# Mutating a minibinder against a ciliate NADAR domain

The target was a NADAR domain-containing protein from Ciliophora, possibly one domain of a longer chain. Its binding site comprised the N-terminal segment, a neighboring strand, a surface loop and nearby helices. The starting minibinder had 64 residues and faced this site mainly with three strands.

Target sequence: MEDRKIIYFYGEPSPRVRDEDVYLNNYDLSGFKVGDQAYQSVEHYFQSEKYRGYPNANAEEIRKAVIDAIDADTSKKLARTYQDSDKQQSLNADHWHKWEERKDQVMRDAIEYKFAQNEELRKKLIETGDAVLIEDSPVDKYWGGAVEGSLNKLGNMLMEYREKARKEQA

Starting binder: MKKVRVQRTKQKVDGKEQDTVLAILEKNGEEVAVDLPPSVKTDEEVKEELKKRGYTNVEIISPF

The predicted pose of the binder on its target:
Amino acid sequence: MEDRKIIYFYGEPSPRVRDEDVYLNNYDLSGFKVGDQAYQSVEHYFQSEKYRGYPNANAEEIRKAVIDAIDADTSKKLARTYQDSDKQQSLNADHWHKWEERKDQVMRDAIEYKFAQNEELRKKLIETGDAVLIEDSPVDKYWGGAVEGSLNKLGNMLMEYREKARKEQA
Amino acid sequence: MKKVRVQRTKQKVDGKEQDTVLAILEKNGEEVAVDLPPSVKTDEEVKEELKKRGYTNVEIISPF
């Protein structure tokens, strides 16, 4: 078995992230629709899903603000503001526990929506062959894969979808 | 001495989640990944698997 090439991806400048691989990151503004709702990026979708079923009266206002954020970084910061406030005050613990159970599937769904609805990006992903895809995050050990102890869940989910897409193309 | 880091994670393969172990090292000026058996737990086991693939004189710099 031959050794596998590595493709690093990230939404911030990195010495080992090529321009042609930036499309893999969650901040990429490669929009998609879920039902009648448009989302500007995987990140907008992921952060908005934190507030589906949120038990506070402002749940829908938060979701709208996250979905409509001007860019992915803004959507993340906004969603994190309410989430971190709840954590600091020990509020809505059941909601956030359920979120932790949902978040992997939410990310898988987002990846599928993005690449199923953006054919050019789906073809580029398939063309990566069997390369190992690693999110080059300097700090994220759950989604990222570049630091000691990291799980590379985002790269793993992209590779899962790549295989699904390759089989469907055959 | 060739430095090796080890990534331990879980991946879905054919609809089933399974443990995945990758050794990441430099080969000819670029980084490559070597799939290791998921049963590999220790640095010594990593070195033994890499030896089977022709990689010797390695130092494991990421704990498993």

All structures and binding outcomes here were computed, and none was measured.

## Trial 1: K12F and V32I

In the binder's first strand, Lys12 lay against target Arg108, a like charge, and Glu160, to which its backbone hydrogen-bonded. Third-strand Val32 touched target Asp3. The mutations reduced predicted binding. Both replacements kept their packing partners, but the backbone bond disappeared, as did binder Gln11's bond to target Asn156. Disturbing the first strand may have outweighed any relief of charge repulsion.

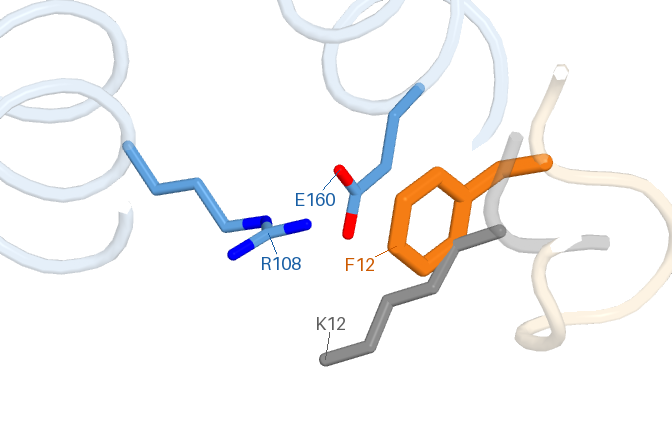
K12F beside target Arg108 and Glu160, with the old side chain gray, the new one orange and target residues blue. Throughout, dashed lines are the polar contacts of just the one model drawn; the discussion ignores those that don't recur across predictions.

## Trial 2: E30D

Binder Glu30, in the third strand, only grazed target Lys5. Shortening it left predicted binding essentially unchanged, and the mutation was not kept. Asp30 had no stable target contact, suggesting that this position contributed little.

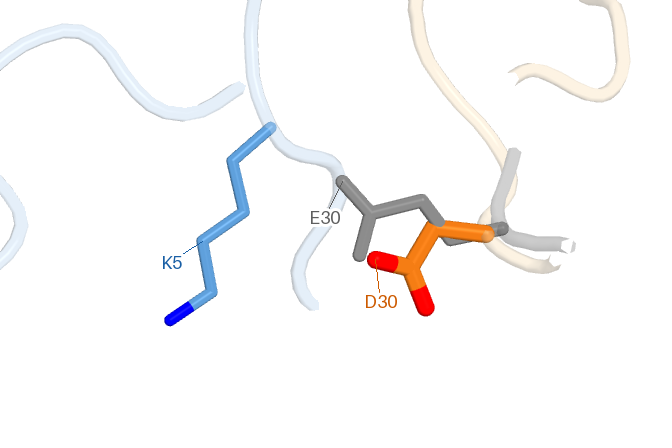
E30D near target Lys5.

## Trial 3: E31A

The binder's third-strand Glu31 hydrogen-bonded to target Tyr8 and formed a salt bridge with Arg16. Predicted binding improved with alanine, making this the best design so far. Ala31 packed against target Ile6 and Tyr8 and made a backbone-to-backbone hydrogen bond with Ile6. Binder Arg5 traded its bond to target Tyr8 for contact with Ala146. Closer strand pairing was apparently worth more than the lost polar contacts.

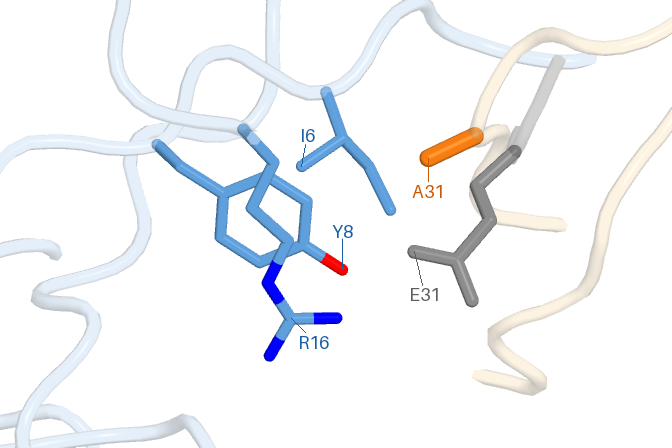
E31A with target Ile6, Tyr8 and Arg16.

## Trial 4: K27H and R53W

Lys27, in the binder's second strand, formed a salt bridge with target Asp3, while helical Arg53 rested on target Met1. Together the mutations sharply reduced predicted binding. Trp53 spread across target Met1, Glu2 and Asp3, but His27 made no lasting contact and binder Tyr55 stopped packing against Asp3. The extra aromatic surface probably could not replace the interactions around that acid.

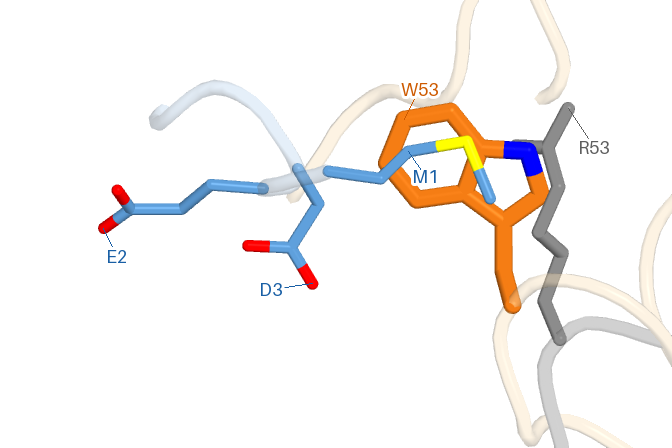
R53W beside target Met1, Glu2 and Asp3.

## Trial 5: A31L and R53K

Binder Ala31 paired with target Ile6 and touched Tyr8, and binder Arg53 contacted target Met1. Predicted binding was greatly reduced. Leu31 retained only the Tyr8 contact, Lys53 merely brushed target Glu2, and binder Arg5 lost its hold on target Gly145 and Ala146. Leucine may have fitted poorly between the paired strands, although its effect was not isolated.

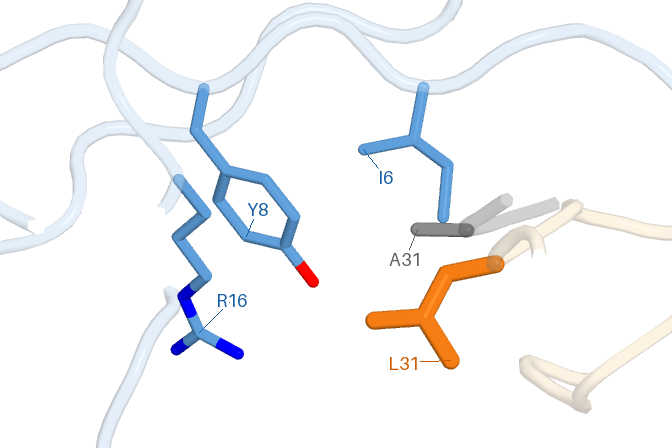
A31L with target Ile6, Tyr8 and Arg16.

## Trial 6: I24A and A31G

Binder Ile24, in the second strand, and Ala31 both packed against target Ile6. Trimming both brought a large reduction in predicted binding. Gly31 preserved the backbone bond but lost the packing, and Ala24 scarcely reached Ile6. Strand pairing seemed insufficient without nonpolar cover for this target residue.

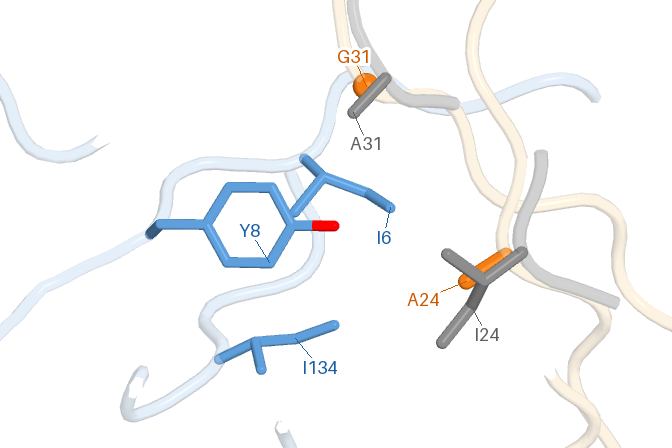
A31G and I24A with target Ile6, Tyr8 and Ile134.

## Trial 7: Q11M and R53H

The binder's first-strand Gln11 packed against and hydrogen-bonded to target Asn156, and binder Arg53 lay on target Met1. This pair improved predicted binding and was carried forward. Met11 packed against target Asn156 and Met159, while His53 kept the Met1 contact. Binder Arg5 gained a bond to the target's Val147 backbone, and binder Lys12 regained its backbone bond to target Glu160. Flexible, nonpolar methionine plausibly suited the helix surface around Met159.

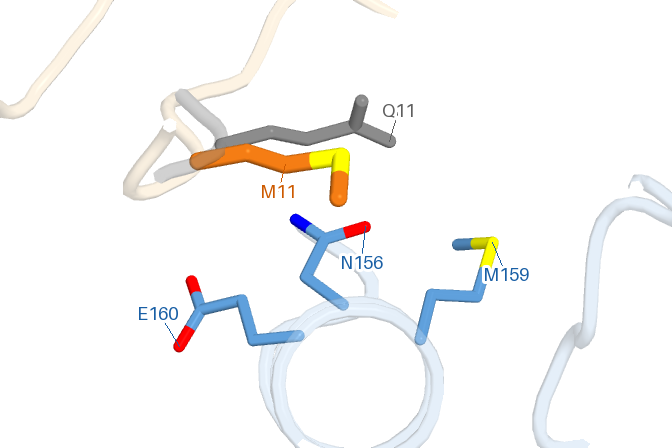
Q11M against target Asn156, Met159 and Glu160.

## Trial 8: R5E and M11I

From the first strand, binder Arg5 bonded to the backbone of target Gly145 and Val147 and touched Ala146. Binder Met11 contacted target Asn156 and Met159. The mutations reduced predicted binding substantially. Glu5 bonded only to the target's Gly149 backbone, and Ile11 exchanged Met159 for Glu160. Glutamate cannot donate hydrogen bonds to backbone carbonyls as arginine does, and branched isoleucine has less reach than methionine, so either could have contributed.

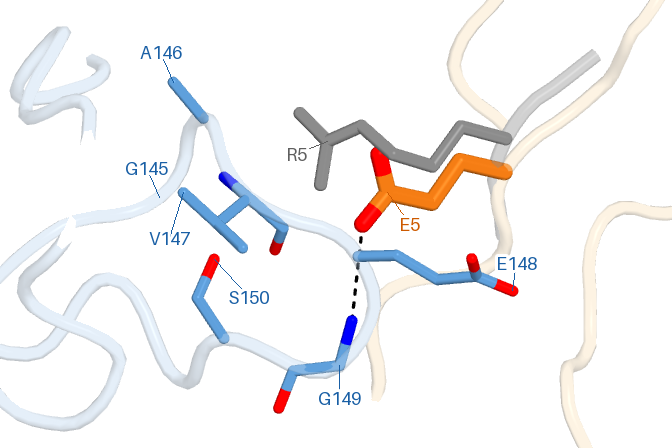
R5E beside the target loop from Gly145 to Ser150.

## Trial 9: R8K and P63I

Binder Arg8, in the first strand, skimmed target Ser150 and Leu151, and Pro63, in the binder's tail, skimmed target Glu148. Predicted binding was reduced. Lys8 remained marginal and Ile63 made no consistent contact. Binder Arg5 lost its bond to target Val147, and binder Lys12 its packing on target Glu160, but the mutated residues' own contacts did not explain the result.

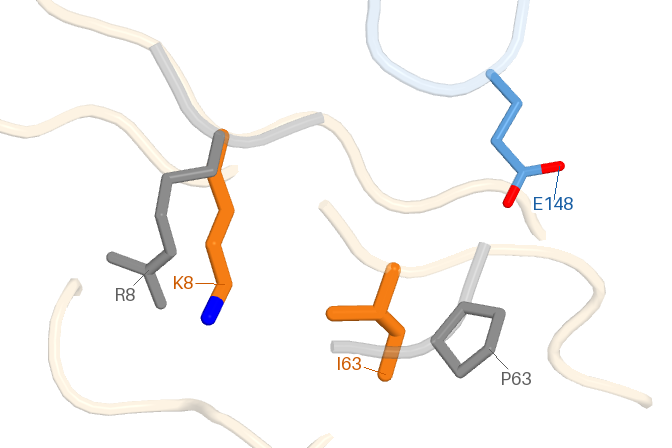
R8K and P63I, shown with target Glu148.

## Trial 10: D35Y

Asp35, in the binder's third strand, formed a salt bridge with target Arg4. Tyrosine here reduced predicted binding. Its ring packed against target Arg4 and Val132, and binder Gln7 gained a bond to target Ser150. These gains apparently did not compensate for losing the charge pair.

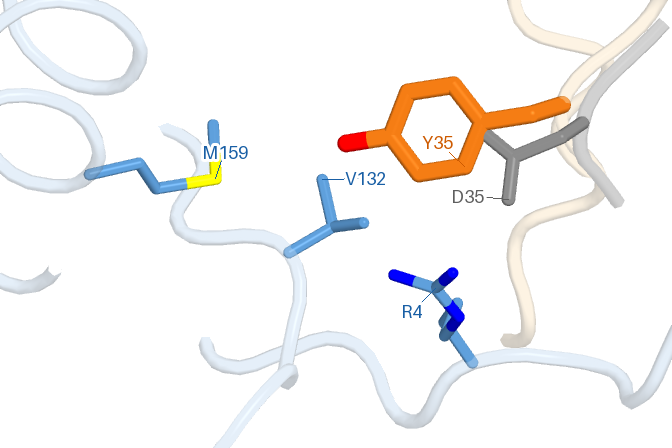
D35Y with target Arg4, Val132 and Met159.

## Trial 11: A31F and V32N

Binder Ala31 sat against target Ile6 and Tyr8, and its neighbor Val32 against target Asp3. A large reduction in predicted binding followed. Both replacements preserved these contacts, but binder Thr9 no longer packed on target Leu151, and binder Lys10 lost its backbone bond to target Asn156. The bulky ring or asparagine's weaker strand preference may have shifted the sheet.

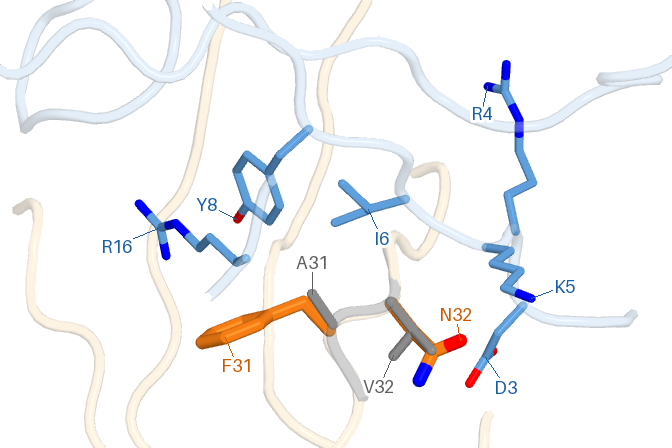
A31F and V32N with target Asp3 to Ile6, Tyr8 and Arg16.

## Trial 12: A31Y and Y55N

These mutations replaced binder Ala31, next to target Ile6 and Tyr8, and the loop residue Tyr55, which packed against and hydrogen-bonded to target Asp3. Predicted binding was strongly reduced. Tyr31 kept alanine's contacts and also reached target Arg16, whereas Asn55 lost touch with the target. Binder Arg5 lost its bond to target Val147, and binder Thr9 its packing on target Leu151. Both a less supported Asp3 and crowding at position 31 were plausible causes.

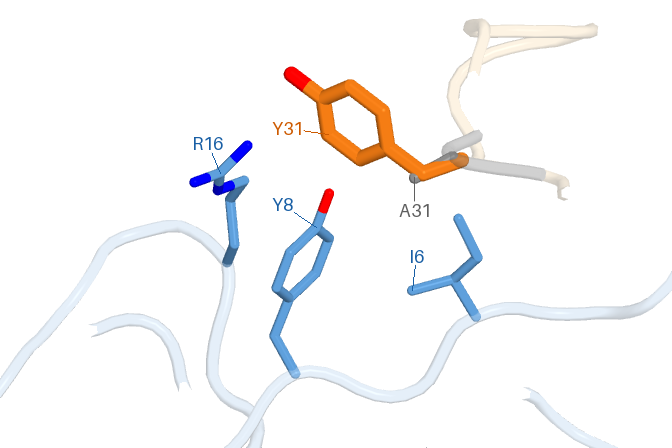
A31Y with target Ile6, Tyr8 and Arg16.

## Trial 13: T9S and I61N

The binder's first-strand Thr9 packed on target Leu151 and hydrogen-bonded to its backbone and to Asn156. Ile61, in the binder's tail, lightly touched target Glu148. Predicted binding improved, and this became the best design so far. Ser9 retained all of threonine's contacts, Asn61 stayed peripheral, and binder Met11 shifted from target Asn156 toward Glu160. These small differences did not clearly account for the gain or identify the mutation responsible.

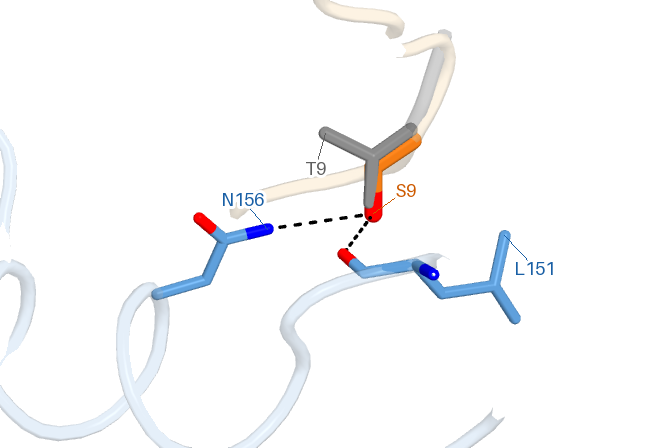
T9S with target Leu151 and Asn156.

## Trial 14: S9H and K10V

Binder Ser9 bridged target Leu151 and Asn156, and the backbone of adjacent Lys10 also bonded to Asn156. The mutations markedly reduced predicted binding. His9 kept both hydrogen bonds but packed on Asn156 instead of Leu151. Val10 had no persistent contact, and binder Arg5 let go of target Val147. A larger residue at position 9 or branching at position 10 may have displaced the strand.

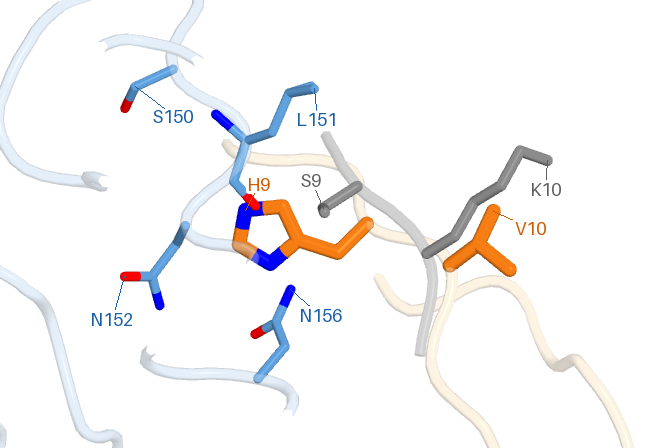
S9H and K10V with target Ser150, Leu151, Asn152 and Asn156.

## Trial 15: Q7K and A31E

Gln7, in the binder's first strand, bonded to the target's Gly145 backbone, while binder Ala31 paired with target Ile6. Predicted binding was reduced by a wide margin. Lys7 added bonds to target Ser150, and Glu31 recovered its original links to target Tyr8 and Arg16. However, the Ile6 pairing vanished, along with binder Arg5's contacts to target Gly145, Ala146 and Val147. Consistent with trial 3, glutamate probably disfavored close strand pairing, though Lys7 may also have displaced Arg5.

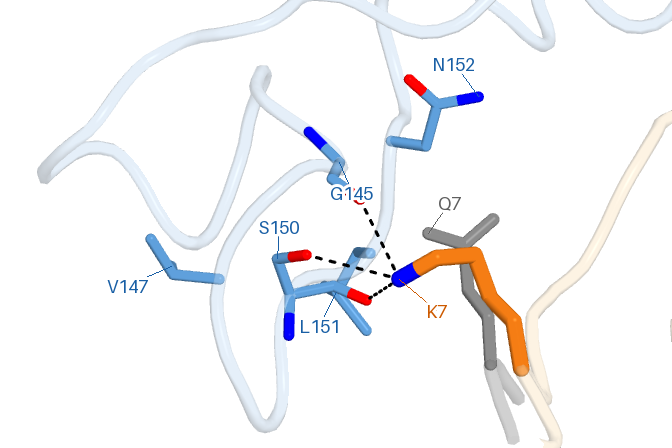
Q7K with target Gly145, Val147, Ser150, Leu151 and Asn152.

## Trial 16: H53R

His53, in the binder's helix, rested on target Met1. Restoring arginine left predicted binding about the same, so histidine was retained. Arg53 only brushed target Glu2. The Met1 contact therefore seemed dispensable, pointing to Q11M as the likely source of the improvement in trial 7.

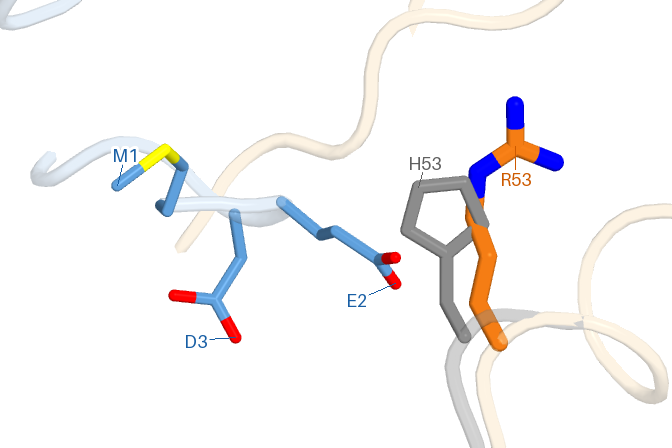
H53R near target Met1, Glu2 and Asp3.

## The best design and what the target favors

The best design came from trial 13 and carried T9S, Q11M, E31A, R53H and I61N. Its predicted binding was greatly improved over the start, and its interface was modelled with confidence.

Final binder: MKKVRVQRSKMKVDGKEQDTVLAILEKNGEAVAVDLPPSVKTDEEVKEELKKHGYTNVEINSPF

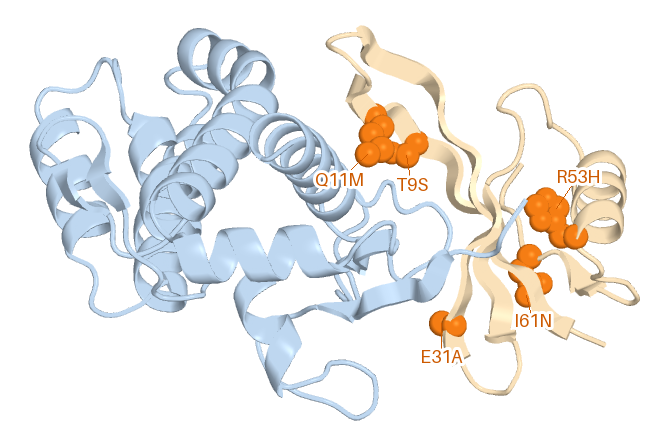
The final complex, with the target pale blue, the binder pale orange and side chains that differ from the start as orange spheres.

The predictions favored a binder whose third strand paired with target Arg4 and Ile6 through Ala33 and Ala31, with nonpolar Leu22 and Ile24 covering target Val132 and Ile6. Alanine was preferred to glutamate at binder position 31. Designs with glycine, leucine or aromatic residues there all fared much worse, though each carried a second mutation.

Along the binder's first strand, the favored arrangement had the hydrogen-bond donors Arg5 and Gln7 facing the target loop backbone, a small hydroxyl residue at position 9 between target Leu151 and Asn156, and methionine at position 11 against target Met159. Binder Lys10 and Lys12 supplied backbone bonds to that helix. Around the target's N-terminus, the models favored an acid at binder position 35 for target Arg4, and Lys27 and Tyr55 for target Asp3.

Conservative changes at binder positions 30 and 53 mattered little. The changes to avoid, according to the predictions, were those that traded salt bridges for aromatic bulk, uncovered target Ile6, or added local contacts while loosening the first strand.